Biochemist: The starting design is a nanobody with this sequence: QLQLVESGGGLVQAGGSMRLSCAASRNVDFDVAGWHRQAPGKQRELVAKIKGDSTSYADSVKGRFTISRDNTKNTVYLQMNSLKVEDTAVYYCAAIEDFPFSAYWGQGTQVTVSS

Its target is a phosphotransferase enzyme family protein from Actinomycetes: MTQLPWSELPRSVRDEVERRVGRVTASHPATGGRSNITTTLHTPHGPVFIKGARERPFVGSLRNEAATNPYVRELAPALLWSFETDGWVMLGFEHVDGHRADFSPGSADLPLLREALTQLEGLPLPPHATARVERHYDHEPAMSGEALVHSDLNRHNVLIAQGRAHIVDWAWACRGAPWVDLAMCAFGLMVAGHTIQAAEDWCRPSRVWTDGPHLDRFTAAHARVWAHAVSVDPSDWKQRAADIAQRWASAHGMAQTSIRSKEVPP

Computed backbone of the complex, before any changes:
């Protein structure tokens, strides 16, 4: 996916942004993201973080993020404004001056992350959040539910600032079982060097955590997703993640991660 | 659920050309899309892939095969020129969605190169 710099946005779009934030004097692109532009703008009134898209499916994702923001303001940077013009969807957020959360064992960021996840557990499901998280995991019924799910919980989507964790990038907010985000976070902890037991022990204080058959089935579906991704586009980092996911499934008695059934047509 | 459907395979004489198409059943943003092949008695191998604007190819097909895509049609192509008998295989389209990192395979299309 190609990221555009601020200067390459259409003039009509830049003018509309500047009507809201004043004259832009500098921009600092962010790495990654699910939009055509992601950057911090320097303005007379301080920095503003923007996202923009003109392509499907990113337009839909940004609309979902904008609609979700009012329901998650305790956790997410506030959406200051949004508009659509010339085929662009543009979002402007308050800037959060912090660092990406460190998920490694012993990190001082982990208690802050737990506080943020506890707050997420208490949030209502937004009316527009009709997509189901399990659709991306072979429709695994164990993941079904009516809780708000961020669905992309990992270290890249958690900022630590002013003694709090902020959860960003709500483009895929959806619904599912209340433990799903916590399970994805546990996987992130394992990727960062925690043992399976340590990652799960970190999750167990949460009132929504599950140690039963639903987690067993999730680990199997999750491991199949990773194994399938490696088969399509092998890389060392994907293989390492897939190995961790498989060990997690095996620890739950779900050792059947066969990519042959996914690679051969029925 | 997302389906990838290959077309364009068949019989072709050595030295000939053929274009394979892979159509997605809905609009998607792929992190990577590509073509794999499996010759009789051999393991499946990656032939070509496209990620963003970047392309890469197996050594055995460099200079002869070209991968491309048309986002308006949600389709990925493999243009195969200067075909050799050893290019005979079932060709599979494959892709990974950008999020939630889901991977998909097509059903395959046979390419047979005759001498």
């Amino acid at each position: 996916m190609t990221q555009l710099p601020w200067s390459e946005l259409p003039r009509s779009v830049r003018d509309e942004v500047e009507r809201r934030v004043g004259r832009v004097t500098a921009s600092h692109p962010a790495t990654g993201g699910r939009s055509n532009i992601t950057t911090t703008l320097h303005t007379p009134h301080g920095p503003v973080f923007i996202k923009g898209a003109r392509e499907r499916p990113f337009v839909g994702s940004l609309r979902n993020e904008a609609a979700t923001n009012p329901y998650v303001r305790e956790l997410a940077p506030a959406l200051l404004w949004s508009f659509e013009t010339d085929g662009w969807v543009m979002l402007g957020f308050e800037h959060v001056d912090g660092h990406r959360a460190d998920f490694s064992p012993g990190s001082a960021d982990l208690p802050l992350l737990r506080e943020a996840l506890t707050q997420l557990e208490g949030l209502p499901l937004p009316p527009h959040a009709t997509a189901r998280v399990e659709r991306h995991y072979d429709h695994e019924p164990a993941m079904s539910g009516e809780a708000l799910v961020h669905s992309d919980l990992n270290r890249h989507n958690v900022l630590i600032a002013q003694g709090r964790a902020h959860i960003v990038d709500w483009a895929w907010a959806c619904r599912g079982a209340p433990w799903v985000d916590l399970a994805m976070c546990a996987f992130g902890l394992m990727v960062a060097g925690h043992t399976i037991q340590a990652a799960e022990d970190w999750c167990r204080p949460s009132r929504v955590w599950t140690d039963g058959p639903h987690l067993d089935r999730f680990t199997a579906a999750h491991a199949r997703v990773w194994a399938h991704a490696v088969s399509v586009d092998p890389s060392d980092w994907k293989q390492r993640a897939a190995d961790i996911a498989q060990r997690w499934a095996s620890a739950h008695g779900m050792a059947q991660t066969s990519i042959r059934s996914k690679e051969v047509p029925p | 659920q997302l389906q990838l459907v290959e077309s364009g395979g068949g019989l072709v004489q050595a030295g000939g050309s053929m274009r394979l198409s892979c159509a997605a059943s809905r609009n998607v943003d792929f992190d990577v899309a590509g073509w794999h092949r499996q010759a009789p008695g051999k393991q499946r191998e990656l032939v070509a892939k496209i990620k963003g604007d970047s392309t890469s190819y197996a050594d055995s097909v460099k200079g002869r095969f070209t991968i491309s895509r048309d986002n308006t049609k949600n389709t990925v192509y493999l243009q195969m020129n200067s075909l050799k008998v050893e290019d005979t295989a079932v060709y599979y389209c494959a892709a990974i969605e950008d999020f939630p990192f889901s991977a998909y395979w097509g059903q395959g299309t046979q390419v047979t190169v005759s001498s």

How does the nanobody sit?

Structural biologist: Every structure and outcome here is a computational prediction, not an assay result. Numbering runs sequentially along each chain, without an antibody scheme. The binder's CDR3 loop lays Ile96, Phe101 and Ala103 against a target helix bearing Trp226, His228, Ala229 and Val232. Framework His36 and Trp105 hydrogen-bond to that helix, Lys49 in CDR2 forms a salt bridge with target Asp233, and Asp29 in CDR1 rests on target Pro57 and Phe58.

Biochemist: What does the mutation I96L do in CDR3?

Structural biologist: It is predicted to be beneficial and enters the parent sequence. Leucine touches target Ala229 and Val232, as isoleucine does. Elsewhere, binder Phe101 gains target Val225, while binder Asp98 loses its salt bridge to target Arg34. Moving the side-chain branch away from the backbone may let the loop settle differently.

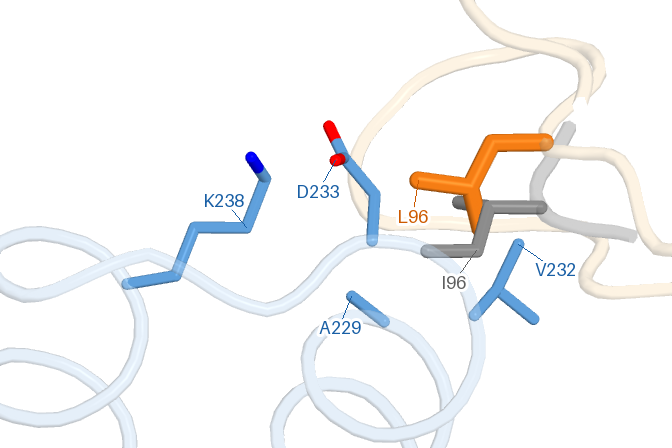
I96L beside target Ala229 and Val232, with the old side chain gray, the new one orange and target residues blue. These views use one predicted model apiece and draw its polar contacts as dashes; the text follows the consensus of the predictions, so the two can differ.

Biochemist: And D29N, in CDR1?

Structural biologist: This too is predicted to be beneficial, and it is kept. In the parent sequence, Asp29 touches target Phe58 but lies near the negative charge of target Glu55. Asparagine hydrogen-bonds to that glutamate instead, so relief of repulsion is a likely explanation.

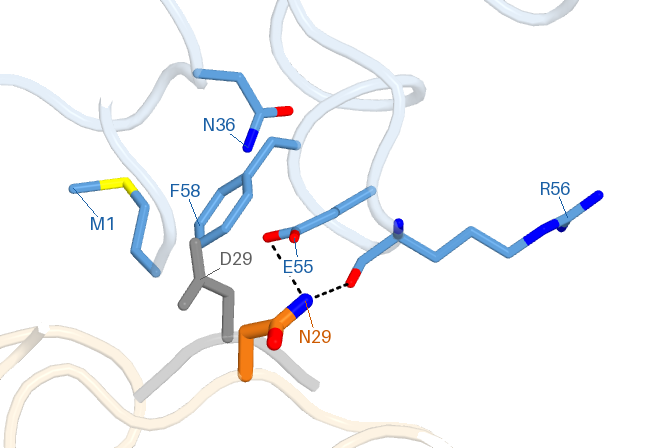
D29N with target Glu55 and Phe58.

Biochemist: What about L96V, F101T and A103Q together?

Structural biologist: The set is predicted to be strongly deleterious. In the parent sequence, Leu96 and Ala103 lie against the target helix, and Phe101 now sits among target His136, Tyr137, Trp172 and Val225. The variant cannot be placed reliably. Shrinking two hydrophobic side chains while enlarging a small one may spoil the fit.

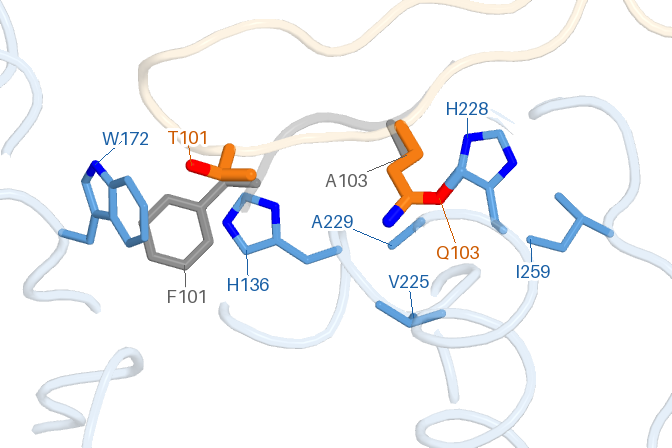
F101T and A103Q near target His136, Trp172 and His228, with the old binder laid onto the new pose.

Biochemist: How does P100I with F101Y fare?

Structural biologist: The pair is predicted to be beneficial, and both carry forward. Ile100 keeps proline's contacts with target Val225 and Trp226 and adds Ala229. Tyr101 retains phenylalanine's neighbours and adds a hydrogen bond to target Tyr137. Either gain could offset binder Phe99 losing target Trp226, Ala229 and Lys238.

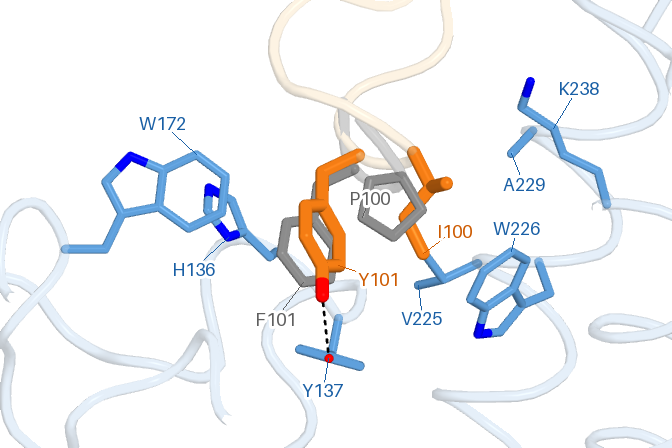
P100I and F101Y with target Tyr137, Val225, Trp226 and Ala229.

Biochemist: What happens with L96F?

Structural biologist: It is predicted to be strongly deleterious. Leucine fits against target Ala229 and Val232, whereas phenylalanine yields no dependable arrangement of the complex. The rigid ring is probably too bulky there.

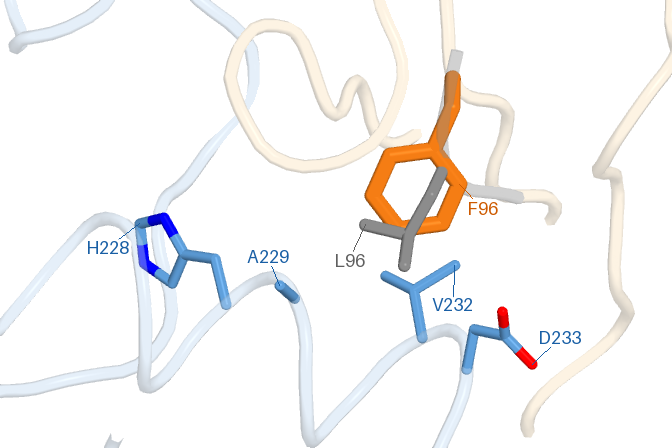
L96F beside target Ala229 and Val232.

Biochemist: And I100F with Y101H?

Structural biologist: Together they are predicted to be highly deleterious. Binder Ile100 lies along the target helix and Tyr101 among the target's aromatic rings, but the variant's placement is uncertain. Crowding at 100 or a smaller, more polar ring at 101 could be responsible.

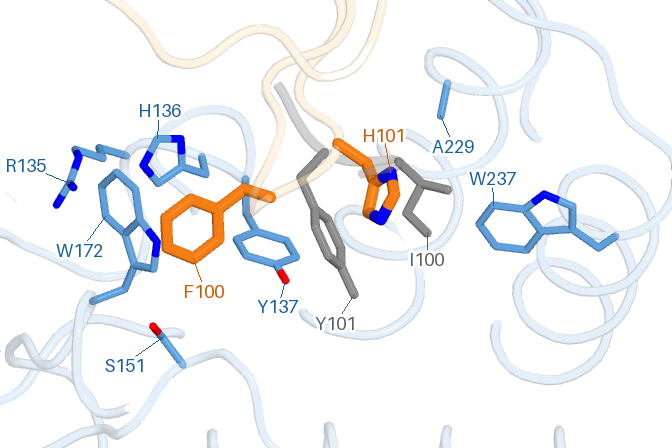
I100F and Y101H near target His136, Tyr137 and Trp172, with the old binder laid onto the new pose.

Biochemist: What does N29R do?

Structural biologist: It is predicted to be neutral, so asparagine stays. The hydrogen bond to target Glu55 disappears, and arginine finds no lasting partner. That suggests removing the negative charge at 29 matters more than making that bond.

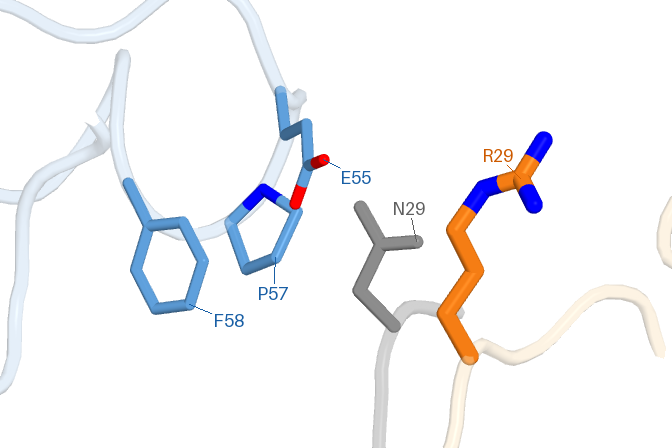
N29R with target Glu55, Pro57 and Phe58.

Biochemist: And A95R, near the base of CDR3?

Structural biologist: That mutation is predicted to be strongly deleterious. Binder Ala95 makes only glancing contact with target Val232, and with arginine the complex cannot be modelled with confidence. A long, charged side chain may disrupt the base of the loop.

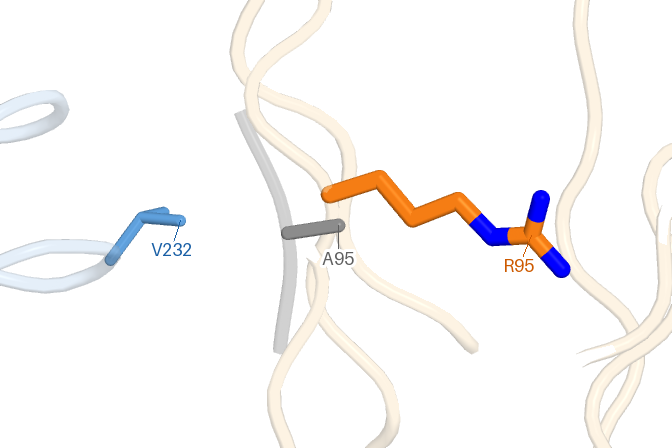
A95R beside target Val232.

Biochemist: The next round combines N29Y, V32L and E97A. What is the outcome?

Structural biologist: It is predicted to be strongly beneficial, and all three join the parent sequence. Tyr29 trades the bond to target Glu55 for one to the backbone of target Met1, and its ring covers Met1, Pro57 and Phe58. Leu32 in CDR1 touches target Asp233, as valine does. In CDR3, Glu97 only grazes target Arg34, and alanine makes no consistent contact. Tyrosine seems well suited to its nonpolar patch, but this round cannot apportion the credit.

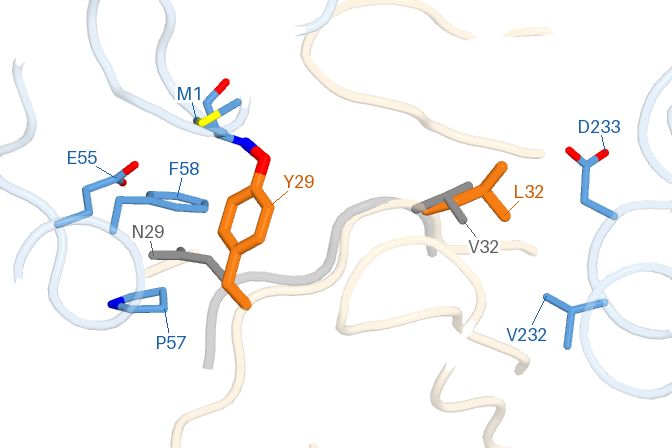
N29Y and V32L with target Met1, Pro57, Phe58 and Asp233.

Biochemist: What about Y29D alone?

Structural biologist: That is predicted to be deleterious. Aspartate still touches target Phe58, but loses Met1 and Pro57 and brings a like charge near Glu55. Lost packing and repulsion probably both contribute.

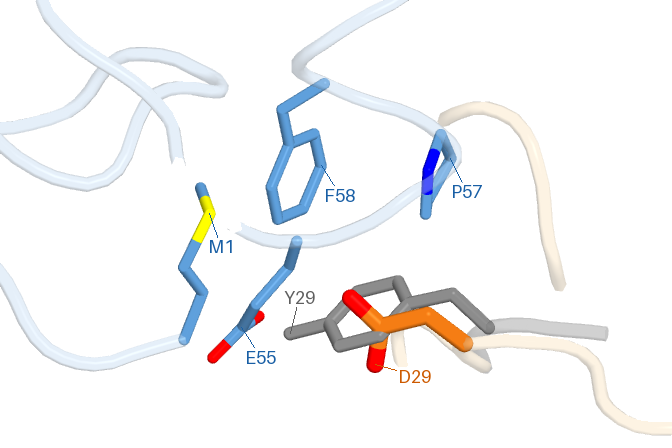
Y29D with target Met1, Glu55, Pro57 and Phe58.

Biochemist: How about D98V and I100M in CDR3?

Structural biologist: This pair is predicted to be strongly deleterious. Val98 keeps aspartate's contact with target Trp172 and adds Phe58, but Met100 leaves the helix for target His136, Tyr137 and Trp172. The salt bridge from binder Asp31 to target Arg34 also goes, as does binder Phe99's contact with target Trp237. The new contacts apparently fail to compensate.

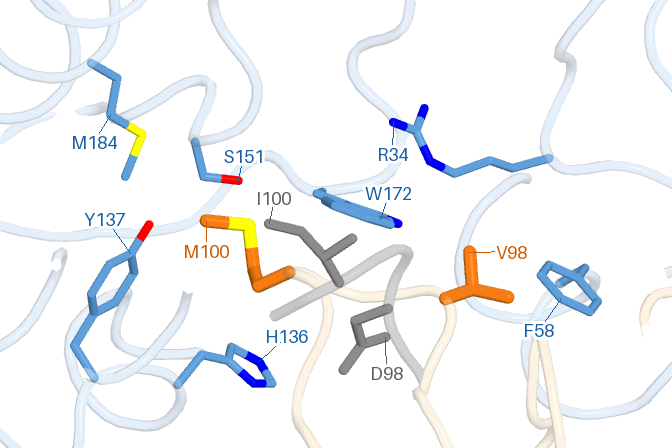
D98V and I100M near target Phe58, His136, Tyr137 and Trp172, with the old binder laid onto the new pose.

Biochemist: And D31E with L96W?

Structural biologist: The combination is predicted to be highly deleterious. In the parent sequence, Asp31 in CDR1 pairs with target Arg34 and Leu96 meets the helix; the variant has no trustworthy placement. Tryptophan may crowd position 96, consistent with L96F, though the longer glutamate could also disturb the salt bridge.

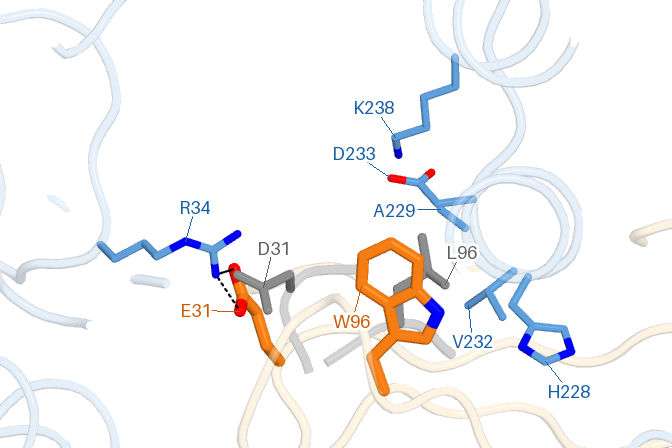
D31E and L96W with target Arg34, Ala229 and Val232.

Biochemist: What comes of Y29I, D53S and I100P?

Structural biologist: They are predicted to be strongly deleterious as a group. Ile29 still covers target Met1, Pro57 and Phe58, but lacks tyrosine's hydrogen bond. Position 53, in CDR2, has no stable contact before or after. Pro100 leaves the helix for target His136 and Tyr137, while binder Phe99 moves from target Trp237 to His136 and Trp172. This loop rearrangement may be the main cost.

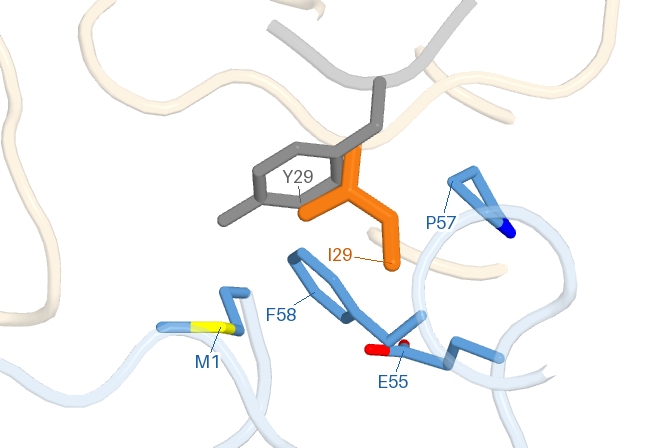
Y29I with target Met1, Glu55, Pro57 and Phe58.

Biochemist: What about A103Y and Y104F, at the end of CDR3?

Structural biologist: That round is predicted to be severely deleterious. Binder Ala103 sits against target His228, and binder Tyr104 just brushes target Val232. The variant's position is too uncertain to read contacts from. A large side chain may not fit at 103, although neither tyrosine nor glutamine is tried there alone.

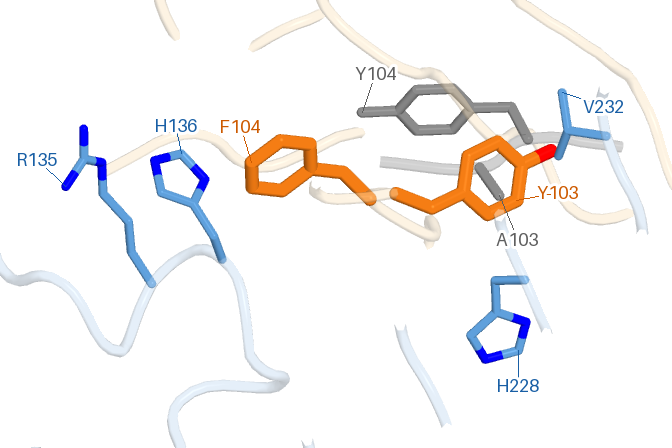
A103Y and Y104F with target His228 and Val232.

Biochemist: And Y101M by itself?

Structural biologist: It is predicted to be strongly deleterious. Tyrosine nestles among target His136, Tyr137, Trp172 and Val225, while methionine turns to Trp226, Ala229 and Lys238. A flexible hydrophobic chain seems a poor substitute for a flat ring in that aromatic cluster.

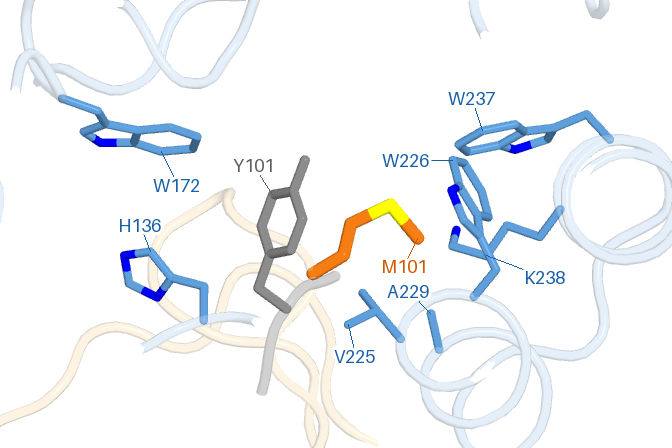
Y101M with target His136, Trp172, Trp226 and Lys238.

Biochemist: How do Y29F, K51Y and I100P fare?

Structural biologist: The trio is predicted to be highly deleterious. The binder shifts, and Phe29 loses tyrosine's contacts as binder Phe30 takes over target Met1, Pro57 and Phe58. Position 51, in CDR2, finds no steady partner either way. Pro100 again moves from the helix to target His136 and Tyr137, which binder Tyr101 loses. Proline may be displacing that ring, but its effect is not isolated.

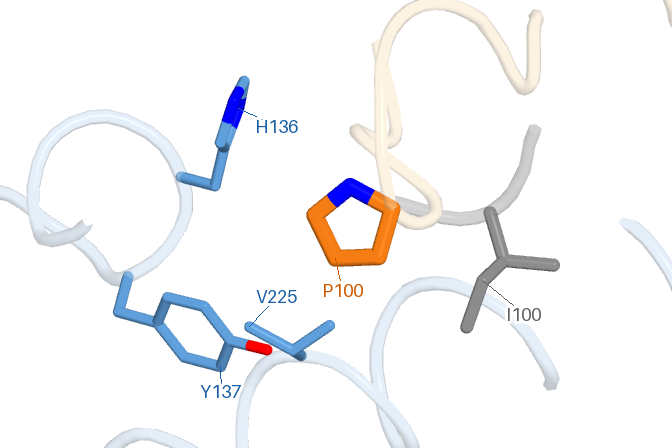
I100P near target His136, Tyr137 and Val225, with the old binder laid onto the new pose.

Biochemist: Which design ranks best overall?

Structural biologist: The one carrying D29Y, V32L, I96L, E97A, P100I and F101Y. It has a confidently modelled interface and is predicted to be far better than the start: QLQLVESGGGLVQAGGSMRLSCAASRNVYFDLAGWHRQAPGKQRELVAKIKGDSTSYADSVKGRFTISRDNTKNTVYLQMNSLKVEDTAVYYCAALADFIYSAYWGQGTQVTVSS

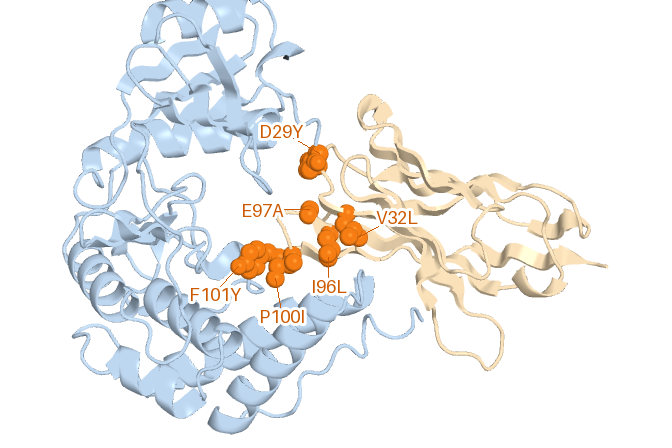
The final complex, with the target pale blue, the binder pale orange and side chains that differ from the start as orange spheres.

Biochemist: So what does this target want from a binder?

Structural biologist: The predictions favor medium-sized aliphatic side chains, Leu96 and Ile100, against the target helix, and Tyr101 in the aromatic cluster of target His136, Tyr137 and Trp172. At binder position 29, they favor a tyrosine that both covers the nonpolar patch and hydrogen-bonds to target Met1. The best design also has salt bridges from binder Asp31 and Lys49 to target Arg34 and Asp233, respectively, plus the framework hydrogen bonds to the helix.

The predictions disfavor a negative charge at binder position 29, arginine at 95, a bulky ring at 96 and methionine at 101. Less certainly, since the evidence comes from combined mutations, they argue against proline, methionine or phenylalanine at 100 and large side chains at 103.